# Mutations in a minibinder against a fungal kinase domain-containing protein

The target is a fungal-type protein kinase domain-containing protein from Agaricales, and the sequence used here may be a single domain of it.

Target sequence: MPWPEGVVEQFEIVDLYTSEESEFYGPFNSLLADLFPSSEHYQVSPQAKRIDESLDFTFQYIVRRRLIPVFFLEIKTFRSLTLLSARGSADNEMRRSFREFASGTTPIPTLYGLSAFGPQFCVYVFQSDTRRIDPPAIARDLVVINDTAPADRWAYNLLEPTGEAKLREIVNAVKGMSAGL

Starting binder, 63 residues: GPRSRAMRMVDAVADNLDDYGSYGEAVRAVNPALRAAPSEEEQLEVLEVFNKRFREWKARKAQ

Predicted structure:
């Protein structure tokens, strides 16, 4: 099923070379509100979190059903996808967010997160019983010396058929697990 | 001077926009040009050229 035309237009208007992450906040807000409507008891909440000991922030959307977190999305600019350090930072920030969400009781078996550089994304999965996060961590020491932050990890584009199908698959899984909340 | 490899790659994407079925497919096709660019400055040029050419192409398609 194609995205609503208005959502697609919002993503197309954003300059891919923008240095401003906030240019992507509106399009993602529109997308998430379409996918997780309040009529089904979902809340989509923006949050900016300060990165420890830095002036930088991680911006995320948290999706809750009946106040329980069930999905989250972290946004970076598209232009930064080609930078080894940006891919390493994105991985580290996703893993930090999973640890924060998992510090409490998680009543669903699997927590999904999306790491996005503009419209391009990687799916992260946390299993509550094993506490495993997939994909595996990018080695921090090797990011400085070698390209160990694989660019192909962010292989999906939400504005092409395979990325749309993947995101809808994840959303359906989230809703299936959340139905009893 | 002669056009860099990265710029020739984005030109090829932009010259064939009719061949992509979606904006996302066209954007993903730019990734090899971004990897070929030797500097952040050239990566920005690649993206700027793509955005300009895509918007021009889309305007022509709407006529």
């Amino acid at each position: 099923m194609p995205w609503p035309e208005g959502v697609v237009e919002q993503f197309e208007i954003v300059d891919l070379y923008t240095s401003e992450e906030s240019e992507f906040y509106g399009p993602f807000n529109s997308l998430l509100a379409d996918l997780f409507p309040s009529s089904e008891h979902y809340q989509v909440s923006p949050q900016a979190k300060r990165i420890d000991e830095s002036l930088d922030f991680t911006f995320q959307y948290i999706v809750r059903r009946r106040l329980i977190p069930v999905f989250f999305l972290e946004i970076k600019t598209f232009r930064s996808l080609t930078l080894l350090s940006a891919r390493g930072s994105a991985d580290n920030e996703m893993r930090r967010s999973f640890r924060e969400f998992a510090s409490g009781t998680t009543p669903i078996p699997t927590l999904y997160g999306l790491s996005a550089f503009g419209p391009q994304f990687c799916v992260y999965v946390f299993q509550s019983d094993t506490r495993r996060i997939d994909p595996p961590a990018i080695a921090r020491d090797l990011v400085v010396i070698n390209d160990t932050a694989p660019a192909d990890r962010w292989a999906y584009n939400l504005l092409e058929p395979t990325g749309e199908a993947k995101l809808r698959e994840i959303v359906n899984a989230v809703k299936g697990m959340s139905a009893g909340l | 001077g002669p056009r860099s490899r990265a710029m020739r790659m984005v030109d090829a994407v932009a010259d064939n926009l009719d061949d992509y079925g979606s904006y996302g497919e066209a954007v993903r096709a730019v990734n090899p040009a971004l990897r070929a660019a030797p500097s952040e400055e050239e990566q920005l040029e690649v993206l700027e050229v793509f955005n300009k050419r895509f918007r021009e192409w889309k305007a022509r398609k709407a006529q």

The site spans helices and loops of the target. It offers hydrophobic side chains such as Leu16, Tyr17, Phe78 and Leu159, along with the charges of Glu12, Asp15, Arg79 and Glu160. The binder meets it mainly through its second and third helices.

All structures and outcomes here are computed, and none has been confirmed by experiment. Each variant is compared with the parent sequence, meaning the best design up to that point.

## M7R and L47M

When M7R and L47M are modeled together, the complex is predicted to be destabilized. Binder Met7, in helix 1, has no consistent contact with the target, whereas Leu47, in helix 3, sits against target Leu16, Tyr17, Phe78 and Arg79. That makes the leucine the likelier loss, but the mutations are not separated and the variant cannot be placed reliably.

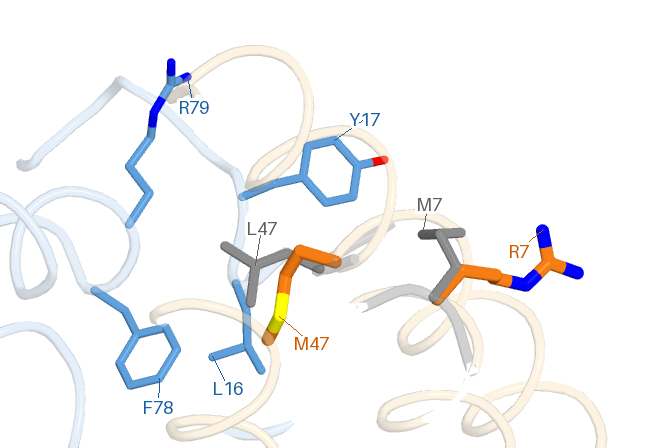
L47M and M7R laid onto the parent's pose, with old side chains gray, new ones orange, and target Leu16, Tyr17, Phe78 and Arg79 blue. Here and below, any dashes link polar atoms that lie close in one sampled model; the text counts only contacts that most of the models share.

## E25N and E48V

Applied to the parent sequence, E25N with E48V is predicted to disfavor binding. Binder Glu25, in helix 2, touches target Pro161 and the like-charged Glu160, while Glu48, in helix 3, rests on target Tyr17. Removing a repulsion ought to help, so the old contacts offer no simple explanation, and the new ones are uncertain.

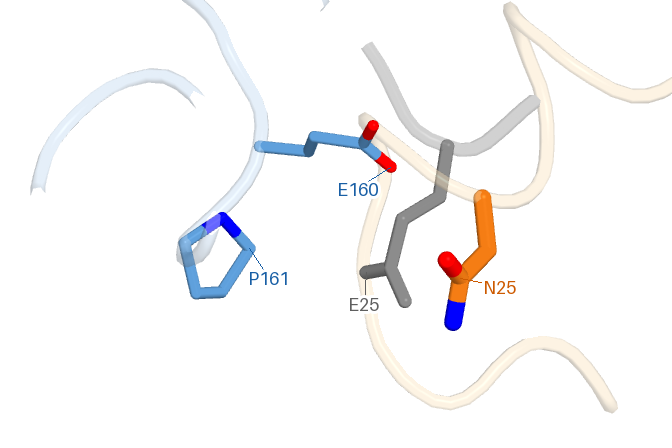
E25N overlaid on the parent's pose, with target Glu160 and Pro161.

## F50I

F50I gives a worse predicted binder. Phe50, in the binder's helix 3, lies against target Leu16. Isoleucine is also hydrophobic, but it is shorter and branches near the backbone, so it may not reach as far. Without a dependable pose, that remains an inference.

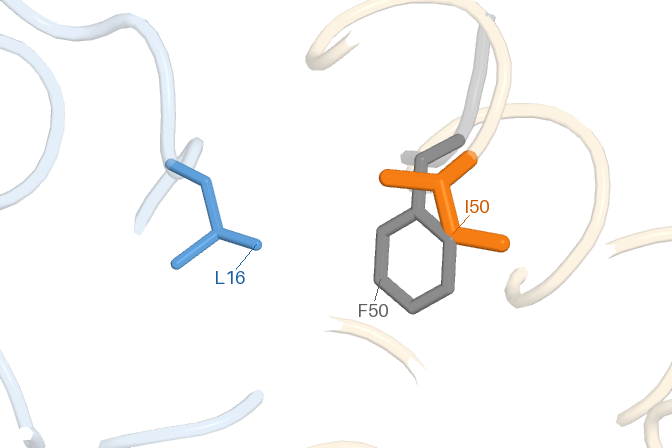
F50I overlaid on the parent's pose, with target Leu16.

## G24S and R28K

With G24S and R28K in helix 2, the modeled complex is less stable. Binder Gly24 makes a backbone-to-backbone hydrogen bond with target Leu159, and binder Arg28 forms a salt bridge with target Glu160. Serine could crowd the close backbone approach, and lysine keeps the charge but alters its geometry. The variant's placement is uncertain, and either mutation could be responsible.

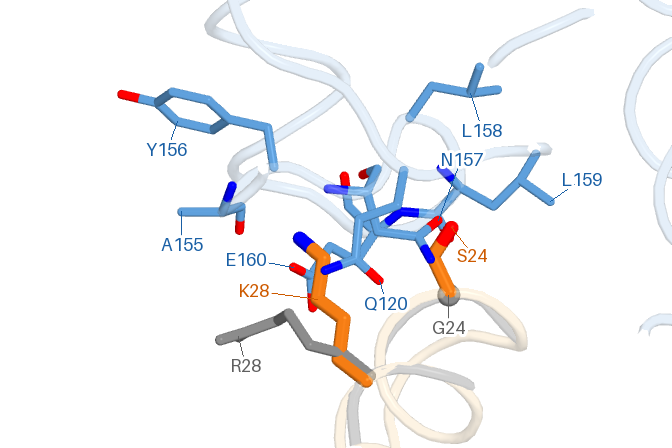
G24S and R28K overlaid on the parent's pose, with target Gln120 and Ala155 through Glu160.

## E25D and N31H

E25D with N31H is expected to disfavor binding. Aspartate retains the negative charge that binder Glu25 holds near target Glu160. Histidine puts a larger polar ring in helix 2, where Asn31 only grazes target Phe78 and Gln120. No reliable binding mode emerges to show which change matters.

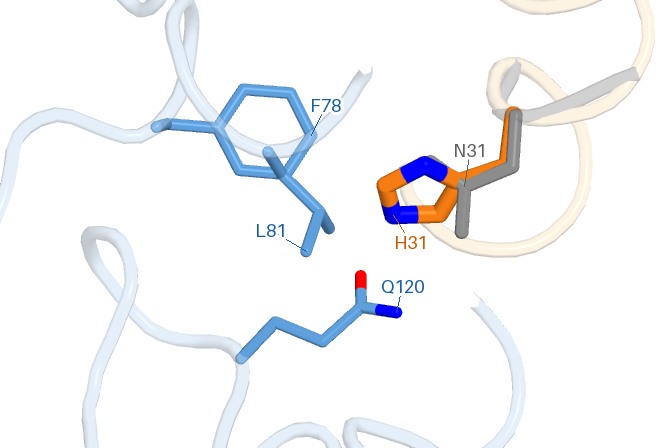
N31H overlaid on the parent's pose, with target Phe78, Leu81 and Gln120.

## G24R

G24R makes a poorer binder in the prediction. Here the glycine changes alone, and the variant no longer settles convincingly on the target. Having no side chain probably lets the binder's backbone come close enough to bond with that of target Leu159, an approach that arginine would obstruct.

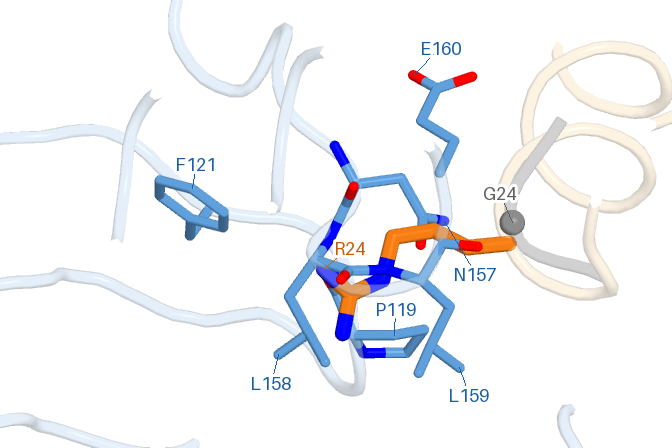
G24R overlaid on the parent's pose, with target Pro119, Phe121 and Asn157 through Glu160.

## E48K and N51Q

When E48K and N51Q are modeled, the predicted complex is stabilized, and both are carried forward. In helix 3, Lys48 leans on target Tyr17 as the glutamate did. Binder Gln51 keeps the asparagine's contact with target Leu16, including the hydrogen bond to its backbone, and now also reaches Tyr17. Glutamine's extra methylene plausibly provides that reach, though the gain could also come from the charge reversal at position 48.

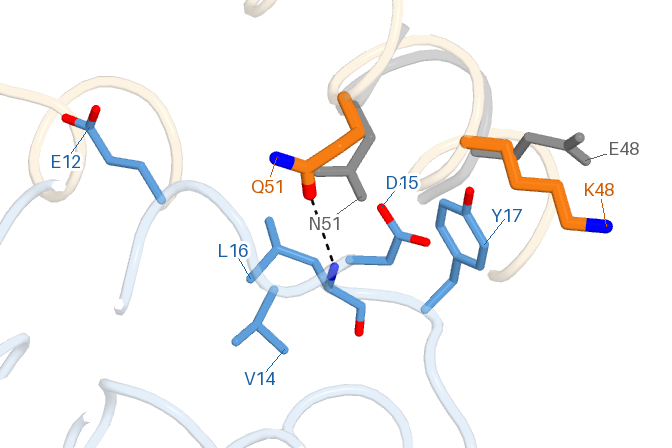
N51Q and E48K with target Glu12, Val14, Asp15, Leu16 and Tyr17.

## R35F

Applied to the new parent sequence, R35F favors predicted binding and is kept. Arg35, in the binder's helix 2, has no lasting partner, but phenylalanine settles against target Leu81, Thr82 and Ala151. The ring probably helps by covering nonpolar surface that the arginine left unused. Elsewhere, binder Asn31 gains a hydrogen bond to target Gln120, and binder Leu44 loses contact with target Arg79.

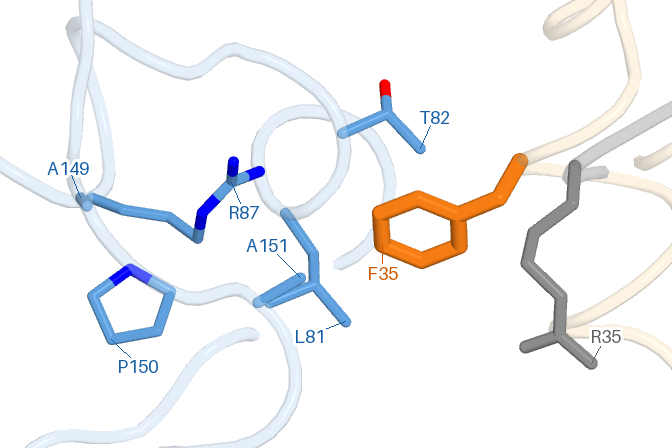
R35F with target Leu81, Thr82, Arg87 and Ala149 through Ala151.

## L47R

L47R gives a far worse predicted binder. The leucine is nested among target Leu16, Tyr17, Phe78 and Arg79. Arginine would bring a charge into this largely nonpolar setting, beside another positive residue. That is a likely cause, although the variant has no trustworthy pose to inspect.

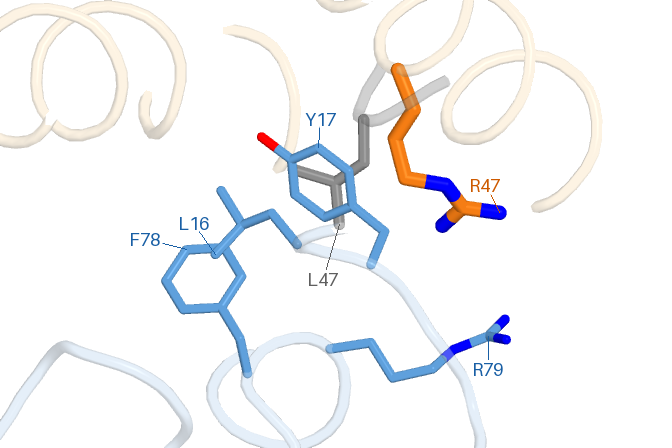
L47R with target Leu16, Tyr17, Phe78 and Arg79.

## L47H

With L47H, the modeled complex is greatly destabilized, and its geometry is again uncertain. Histidine is mostly neutral, so charge alone is unlikely to explain this position's sensitivity. Together with the arginine and methionine variants, it suggests that the patch around target Leu16 and Phe78 prefers both the hydrophobicity and the shape of leucine.

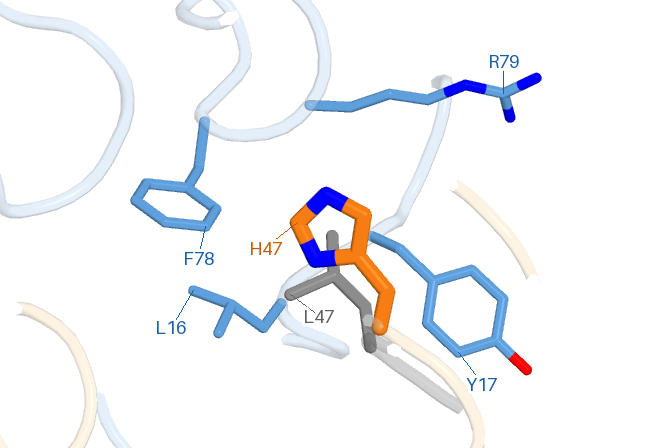
L47H with target Leu16, Tyr17, Phe78 and Arg79.

## N31L

In the parent sequence, N31L is computed to favor binding, and it is carried forward. The binder trades the asparagine's hydrogen bond to target Gln120 for leucine packing against Gln120 and Phe78. A hydrogen bond from binder Arg28 to the backbone of target Ala155 also disappears. Nonpolar contact beside the target's aromatic ring apparently outweighs these polar losses.

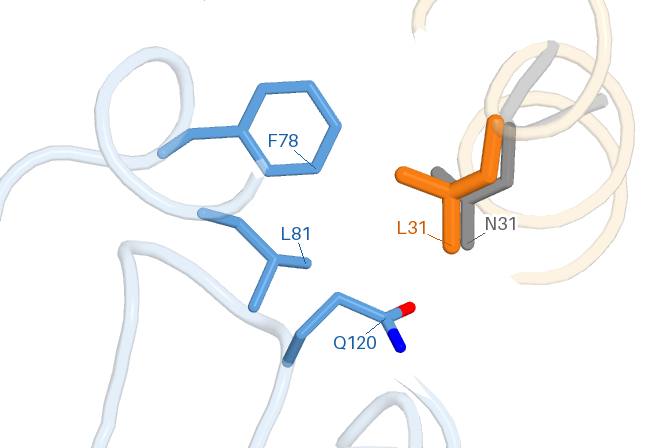
N31L with target Phe78, Leu81 and Gln120.

## R28E

R28E brings essentially no change in predicted binding, so the binder keeps Arg28. Its salt bridge with target Glu160 gives way to a like-charge pairing, but the new glutamate contacts target Asn157 and hydrogen bonds to its backbone. These effects may cancel, or the salt bridge may simply contribute little.

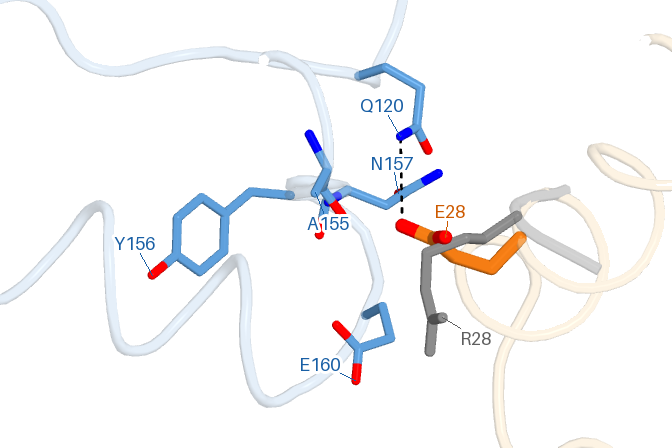
R28E with target Gln120, Ala155, Tyr156, Asn157 and Glu160.

## Y23N

When Y23N is modeled, the complex is predicted to lose stability. Tyr23, at the start of the binder's helix 2, lies across target Glu12 and Leu159. Asparagine hydrogen bonds to Glu12 but gives up that packing, and among other shifts, binder Ser22 loses its hydrogen bond to the Leu159 backbone. A small amide seems a poor substitute for the ring's broad surface.

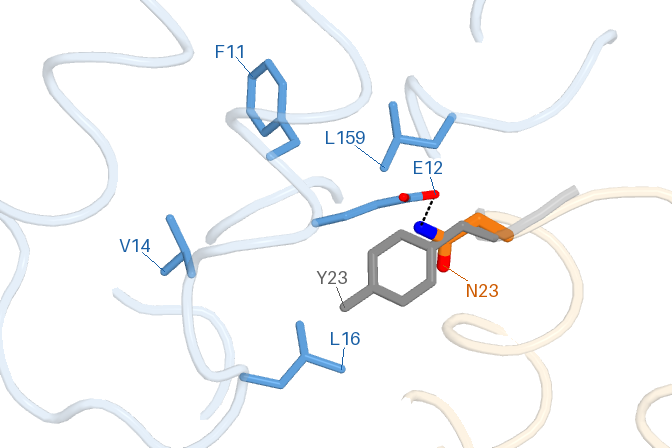
Y23N with target Phe11, Glu12, Val14, Leu16 and Leu159.

## G24F

G24F strongly disfavors binding in the prediction. In the parent sequence, the glycine backbone hydrogen bonds to target Asn157 and Leu159. Phenylalanine touches both, plus target Phe11, Glu12 and Pro119, but those hydrogen bonds are gone, and binder Ser22 and Tyr23 also lose their hold on Leu159. The ring appears to wedge the backbones apart at a cost its new contacts cannot repay.

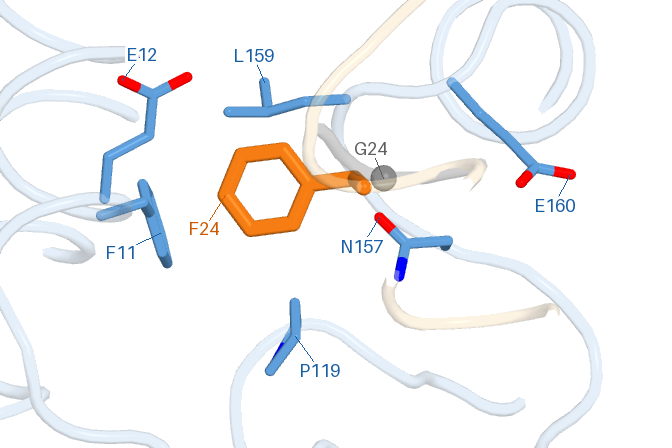
G24F with target Phe11, Glu12, Pro119, Asn157, Leu159 and Glu160.

## Y23K

Y23K yields a much worse predicted binder. Lysine still lies along target Glu12 and Leu159, and even hydrogen bonds to the Glu12 backbone, so its own contacts do not explain the drop.

Farther away, binder Gln51 gains contact with target Asp15, but binder Gly24 loses its bond to target Asn157, and binder Val27 and Leu31 part from target Leu16 and Gln120, respectively. The tyrosine may therefore help seat helix 2 as a whole.

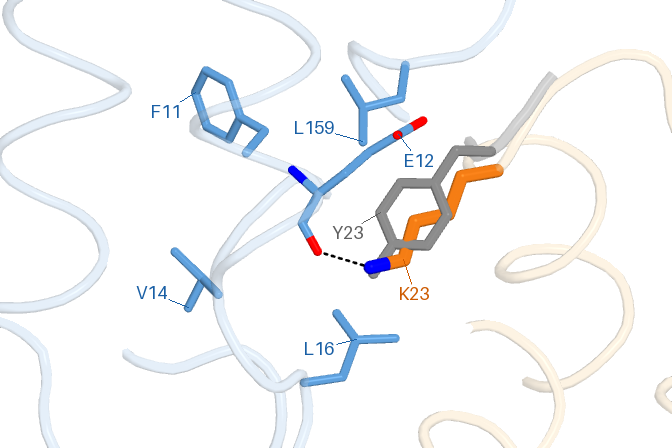
Y23K with target Phe11, Glu12, Val14, Leu16 and Leu159.

## F35M and R55K

With F35M and R55K together, the modeled complex is severely destabilized. Methionine retains target Thr82 but misses Leu81 and Ala151. In helix 3, Lys55 preserves the salt bridge to target Asp15 but lacks arginine's hydrogen bonds to the backbone of target Glu12 and Ile13. Binder Gln51 also slips off target Tyr17.

Each mutation keeps the general chemistry while removing a broad, flat group, and the loss cannot be assigned to either alone.

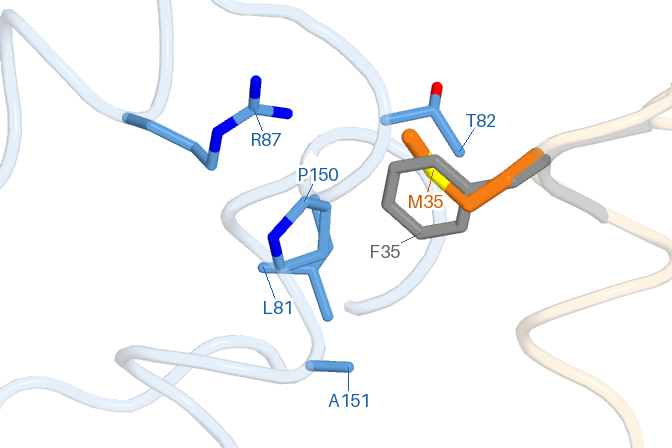
F35M with target Leu81, Thr82, Arg87, Pro150 and Ala151.

## F50V

Applied to the parent sequence, F50V is predicted to disfavor binding. Valine only brushes target Leu16, where phenylalanine made firm contact. Among the accompanying shifts, binder Phe54 meets Leu16, Gln51 stops resting against it, and binder Arg55 loses its bond to the target Glu12 backbone. As with isoleucine, a short branched side chain seems unable to span the gap.

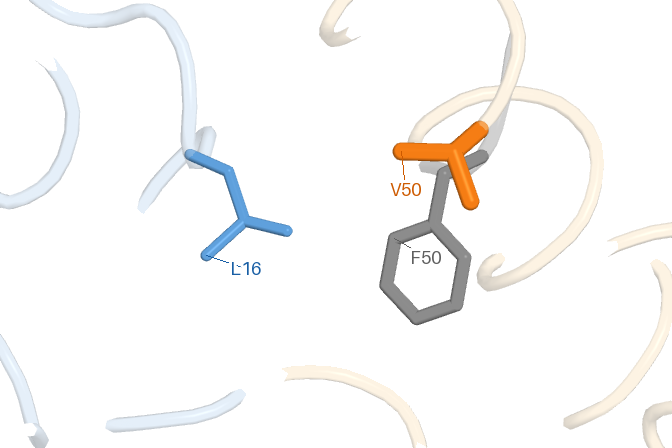
F50V with target Leu16.

## The design with N31L, R35F, E48K and N51Q

The best design overall carries N31L, R35F, E48K and N51Q. It is predicted to bind far better than the starting sequence, and its interface is modeled with confidence.

Final sequence: GPRSRAMRMVDAVADNLDDYGSYGEAVRAVLPALFAAPSEEEQLEVLKVFQKRFREWKARKAQ

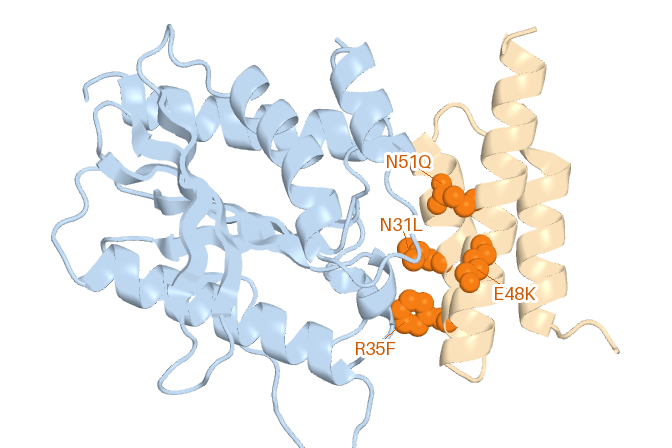
The whole final complex, with the target pale blue, the binder pale orange, and side chains that differ from the start as orange spheres.

The predictions favor well-fitted hydrophobic side chains on the binder: Leu47 among target Leu16, Tyr17, Phe78 and Arg79, Phe50 on target Leu16, Leu31 beside target Phe78, and Phe35 over target Leu81, Thr82 and Ala151. At the start of helix 2, they favor Tyr23 followed by Gly24, which lets the backbone meet target Asn157 and Leu159.

Among the binder's polar positions, Lys48 with Gln51 is favored as a pair, and Arg55 is worth retaining for its bonds to the target backbone, though it is never tested alone. Position 28 tolerates charge reversal. The changes to avoid are bulk at position 24, polar or charged side chains at 47, and loss of the aromatic ring at 23 or 50.